# An antibody Fv against the ParE toxin

The target is the ParE toxin of a parDE type II toxin-antitoxin system from Sphingomonadales: MKTISYTAQADRALARMPKRQADAVEAKIEQYARDPESLSAQVKSLQGTDALRLRVGNYRVIFNEDLVVLNVLDIGHRKAIYKRG

The starting Fv has a heavy chain (HC) and a light chain (LC): VH: EVQLVQSGAEVKKPGASVKVSCKASGYTSPFDSDHWVRQAPGQGLEWIGGIFPEDGETKYRQKFQGRVTMTADTSTSTVYMELSSLRSEDTAVYYCARLQQIYTGDFGAYAIGVWGQGTLVTVSS VL: DVQVTQSPSSLSASVGDRVTITCRSSQSVYDEDGDYYLSWYLHKPGKAPQLLIYEVSNRLSGVPDRFSGSGSGTDFTLTISSLQPEDFATYYCMQDDGSYFTFGQGTKVEIK

The site is rich in positive charge. The LC faces target residues K44, R53, R55, R60 and R78, along with Y82. The HC covers P18, the helical residues R20, Q21 and A24, and the region around V56 and G57.

Binder residues carry HC or LC, and residues without a chain label are the target's. Numbering runs sequentially along each chain. All structures and outcomes are computed rather than measured, with each effect judged by comparing modelled interfaces.

## The LC loops and the arginines

Q: LC D33 forms salt bridges with target R53 and R60 and a hydrogen bond to Y82. What does LC D33M do?

A: Predicted affinity is about the same, and the start remains the best design so far. Methionine lies against L46, R53, R60 and Y82, so its packing may make up for the lost polar bonds.

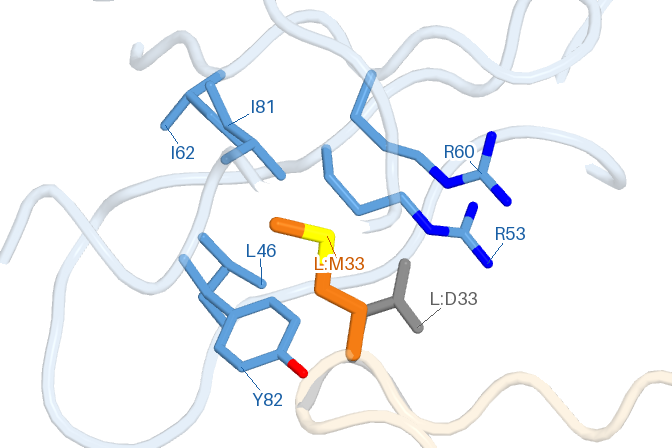
LC D33M, with the old side chain gray, the new one orange, and target residues including R53, R60 and Y82 blue. Here and below, any dashes link polar atoms that lie close in one sampled model; the text follows the consensus of the predictions, so the two can differ.

Q: LC G98 only grazes N58, H77, R78 and K79. How does LC G98D fare?

A: It is a poorer predicted binder. The aspartate pairs with R78 and rests against K79, but the binder shifts on the target. Accommodating a side chain here may cost more than the salt bridge returns.

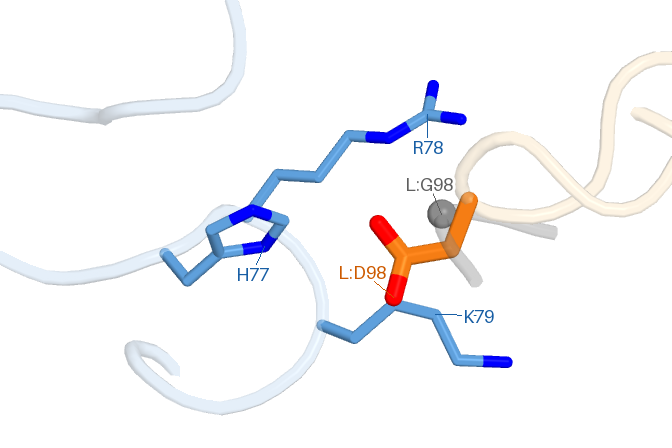
LC G98D beside target H77, R78 and K79.

Q: LC Y37 hydrogen-bonds to R55 and R60 and leans on R78, while LC D33 pairs with R53 and R60. What follows from LC D33E/Y37F?

A: Predicted affinity is lower, and no reliable pose emerges. Phenylalanine lacks the bonding hydroxyl and glutamate holds its charge farther out; either could be responsible.

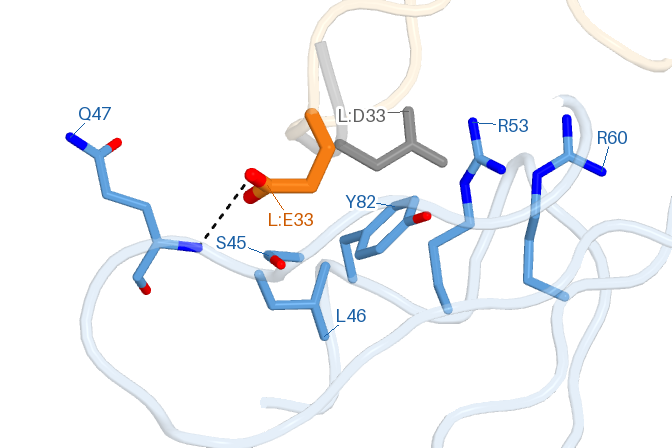
LC D33E near target R53, R60 and Y82.

## The HC loops and the edges of the LC patch

Q: HC E54 touches P18 and Q21 and forms a salt bridge with R20. LC D97 brushes R78 and K79. What about HC E54T/LC D97K?

A: This is a poorer predicted binder, with no dependable placement. Removing one acid and turning another into a base plausibly suits a positive surface badly, though the two effects cannot be separated.

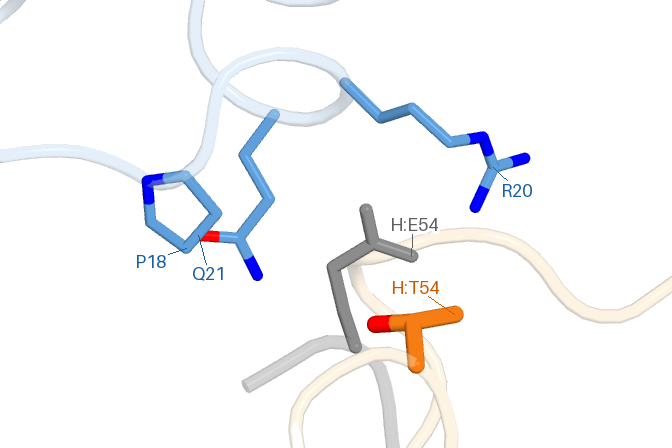
HC E54T laid onto the earlier pose, with target P18, R20 and Q21.

Q: HC Y110 rests on G57. What happens with HC Y110V?

A: Predicted affinity hardly moves, and the mutation is not kept. Valine still reaches G57, which suggests that this contact needs no aromatic ring.

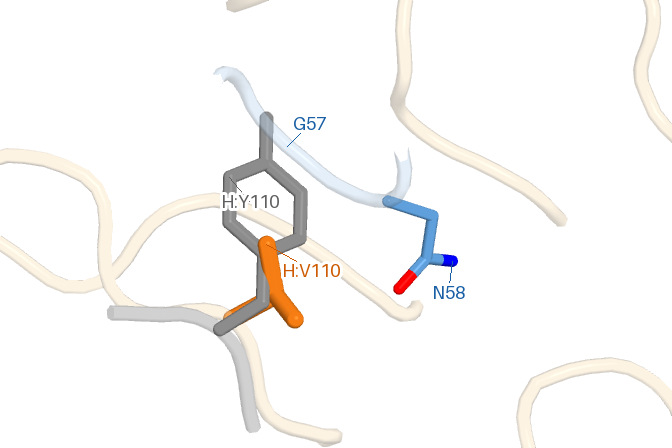
HC Y110V beside target G57 and N58.

Q: HC P30 sits against R20 and Q21, its backbone hydrogen-bonded to Q21, and HC E54 pairs with R20. Where does HC P30E/E54H lead?

A: Predicted affinity is far lower, and the pose is too uncertain to read contacts from. Losing proline's rigidity, the salt bridge, or both may unsettle this end of the interface.

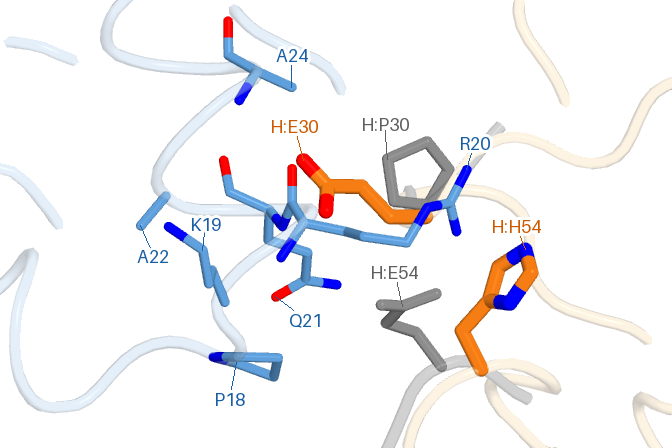
HC P30E/E54H laid onto the earlier pose, near target P18, R20 and Q21.

Q: HC F31 contacts Q21, A24, V25, V56 and Y59, and LC E32 lies against Y82. How does HC F31I/LC E32D compare with the start?

A: It is a better predicted binder and becomes the best design so far. The isoleucine keeps only V56, and the aspartate stays on Y82. Elsewhere HC P30 meets A24, HC F52 meets Q21 and HC Y110 meets N58, while backbone hydrogen bonds to Q21 and Q42 disappear. Smaller side chains may let neighbours settle closer, but neither mutation can claim the gain alone.

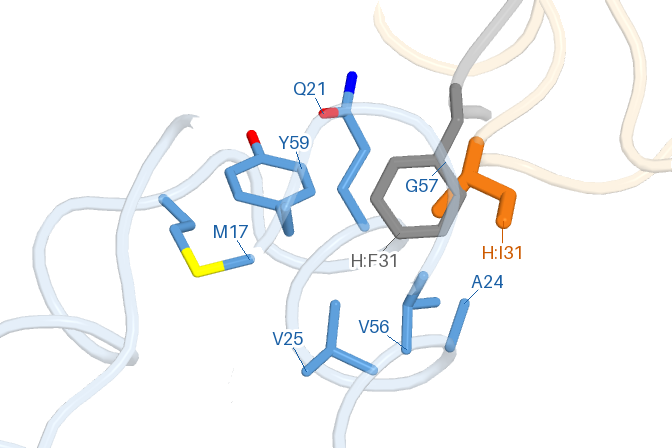
HC F31I among target Q21, A24, V25, V56 and Y59.

## Around Q21 and CDR-L1

Q: HC F52 now touches Q21, while LC Y30 has no consistent target contact. What does HC F52D/LC Y30A do?

A: Predicted affinity is far lower than for the best design so far. HC D52 hydrogen-bonds to Q21, and LC A30 also lacks a steady partner. The contacts do not explain the drop.

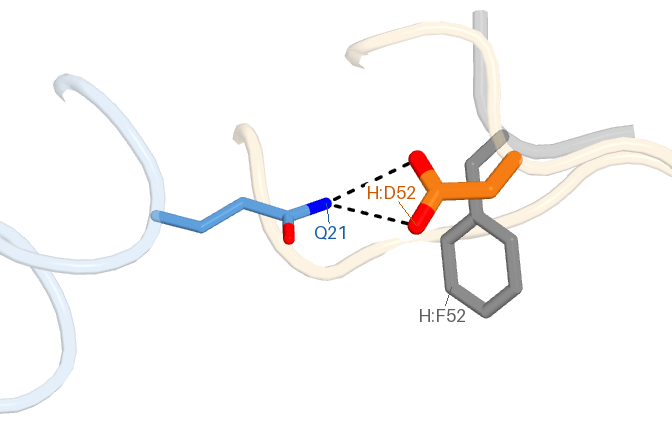
HC F52D beside target Q21, with the old binder laid onto the new pose.

Q: LC D33 bonds to R53, R60 and Y82, and through its backbone to K44. With HC F52 still against Q21, what comes of HC F52D/LC D33A?

A: The result is a far poorer predicted binder. HC D52 again bonds to Q21, but LC A33 touches only K44. The pose shifts, and CDR-L3 loses hydrogen bonds to H77, R78 and K79. Alanine probably supplies neither aspartate's charge nor methionine's reach.

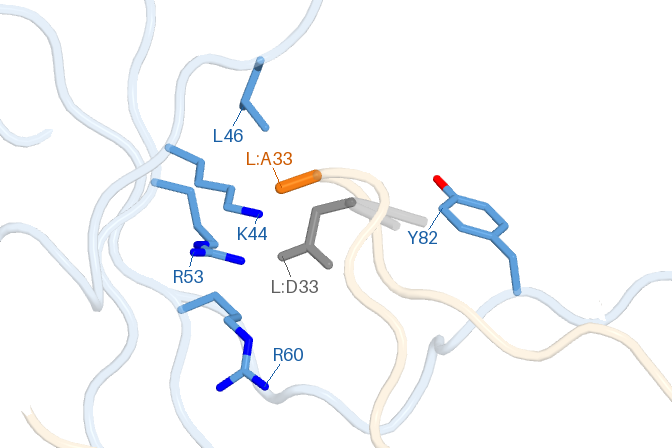
LC D33A with target K44, R53, R60 and Y82.

Q: And what of HC F52D alone, replacing the ring that lies against Q21?

A: Predicted affinity is higher, making this the best design so far. The aspartate hydrogen-bonds to Q21, HC P30 recovers its backbone bond there, and HC E54 regains P18 and Q21. A small polar partner seems to suit the glutamine's amide.

This round also points to LC Y30A and LC D33A as the liabilities in the previous two, at least alongside HC D52. LC Y30 may matter by supporting the shape of its loop.

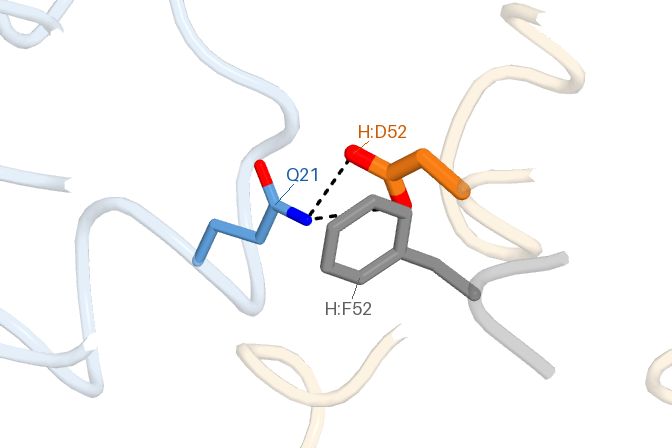
HC F52D beside target Q21.

Q: LC D35 forms salt bridges with K44, R53 and R55. What is the effect of LC D35Q?

A: Predicted affinity is much lower, and the binder has no trustworthy pose. Glutamine can hydrogen-bond but is neutral and longer, so this basic cluster probably needs a compact negative charge.

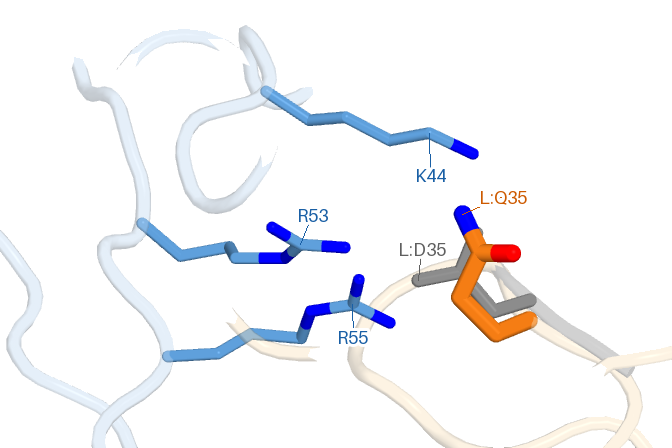
LC D35Q laid onto the earlier pose, with target K44, R53 and R55.

Q: HC I31 touches V56, and the backbone of LC G34 bonds to K44. How does HC I31L/LC G34W fare?

A: It is a poorer predicted binder, although leucine reaches A24, V56 and Y59 and tryptophan keeps the backbone bond. The contacts offer no clear cause. Bulk in place of glycine may strain the loop, or leucine's shape may fit less well.

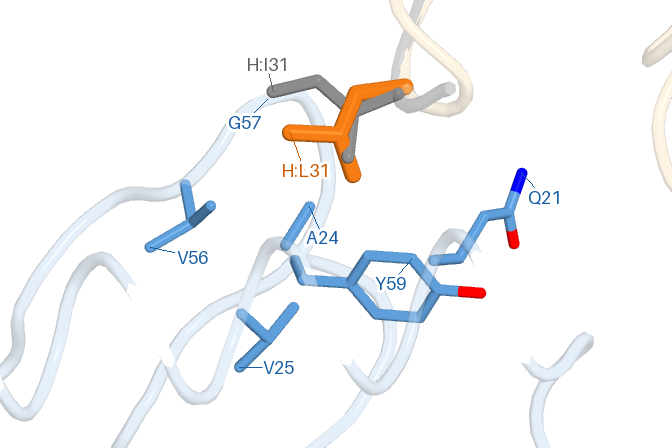
HC I31L near target A24, V56 and Y59.

## The rims at A41 and Y82

Q: HC F107 makes only glancing contact with A41. What does HC F107D change?

A: Predicted affinity stays about level, so phenylalanine is retained. Aspartate sits against A41 but gains no salt bridge, which may be why its charge counts for little.

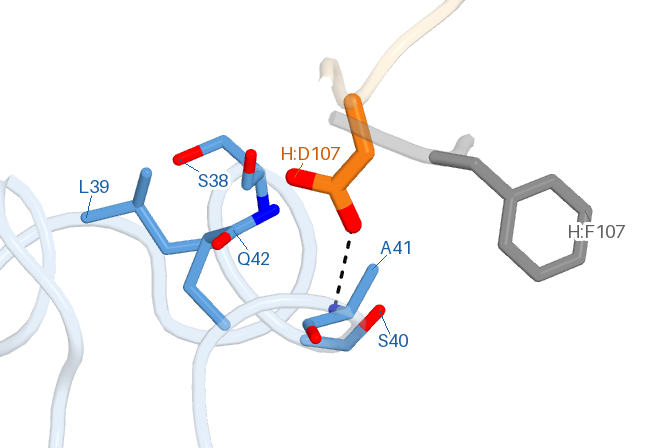
HC F107D near target A41 and Q42, with the old binder laid onto the new pose.

Q: LC D32 rests on Y82, and the backbone of LC D97 bonds to K79. What happens with LC D32E/D97Y?

A: This is a far poorer predicted binder, and its placement is uncertain. It undoes an earlier shortening and swaps an acid near K79 for a bulky ring, either of which could contribute.

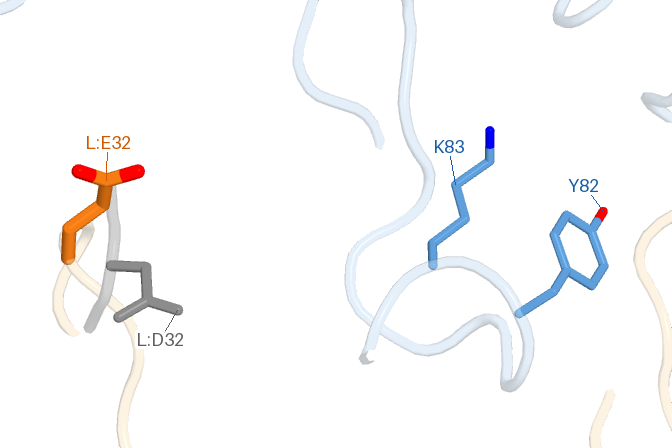
LC D32E beside target Y82 and K83.

Q: HC D106 scarcely reaches A41. What about HC D106T?

A: Predicted affinity is essentially unchanged, and the best design so far stands. Threonine touches S38; the acid it replaces apparently contributes little at this rim.

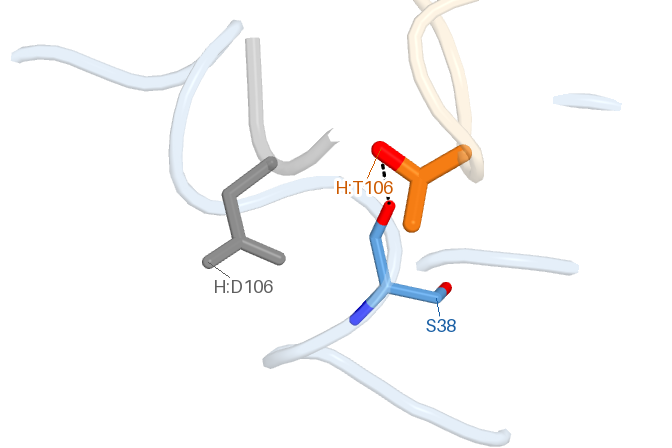
HC D106T beside target S38, with the old binder laid onto the new pose.

## The whole interface

The best design overall carries HC F31I/F52D and LC E32D: VH: EVQLVQSGAEVKKPGASVKVSCKASGYTSPIDSDHWVRQAPGQGLEWIGGIDPEDGETKYRQKFQGRVTMTADTSTSTVYMELSSLRSEDTAVYYCARLQQIYTGDFGAYAIGVWGQGTLVTVSS VL: DVQVTQSPSSLSASVGDRVTITCRSSQSVYDDDGDYYLSWYLHKPGKAPQLLIYEVSNRLSGVPDRFSGSGSGTDFTLTISSLQPEDFATYYCMQDDGSYFTFGQGTKVEIK

It is a far better predicted binder than the start, though confidence in its modelled interface is moderate.

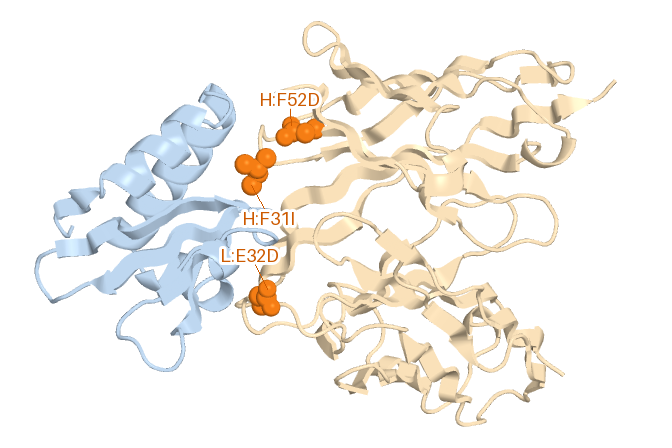
The final complex, with the target pale blue, the binder pale orange and side chains that differ from the start as orange spheres.

The predictions favor acids placed directly against the target's basic residues: LC D35 at K44, R53 and R55, supported by LC D33 at R60 and HC E54 at R20. LC D31 and LC D96 pair with R78, and LC E55 with R55, though these are never varied. LC Y37 adds hydrogen bonds to R55 and R60. At Q21 the predictions prefer the small, polar HC D52, and they favor HC I31 on V56 and LC D32 on Y82 as a pair.

There is some latitude at HC positions 106, 107 and 110, and LC position 33 accepts methionine. The predictions argue against glutamine at LC 35, alanine at LC 30 or 33, and aspartate at LC 98. They also disfavor every variant that replaces HC P30, HC E54, LC G34, LC Y37 or LC D97, although each is changed only alongside another mutation. Even on this positive surface, an extra acid appears to help only where the loop can accommodate it and a partner is within reach.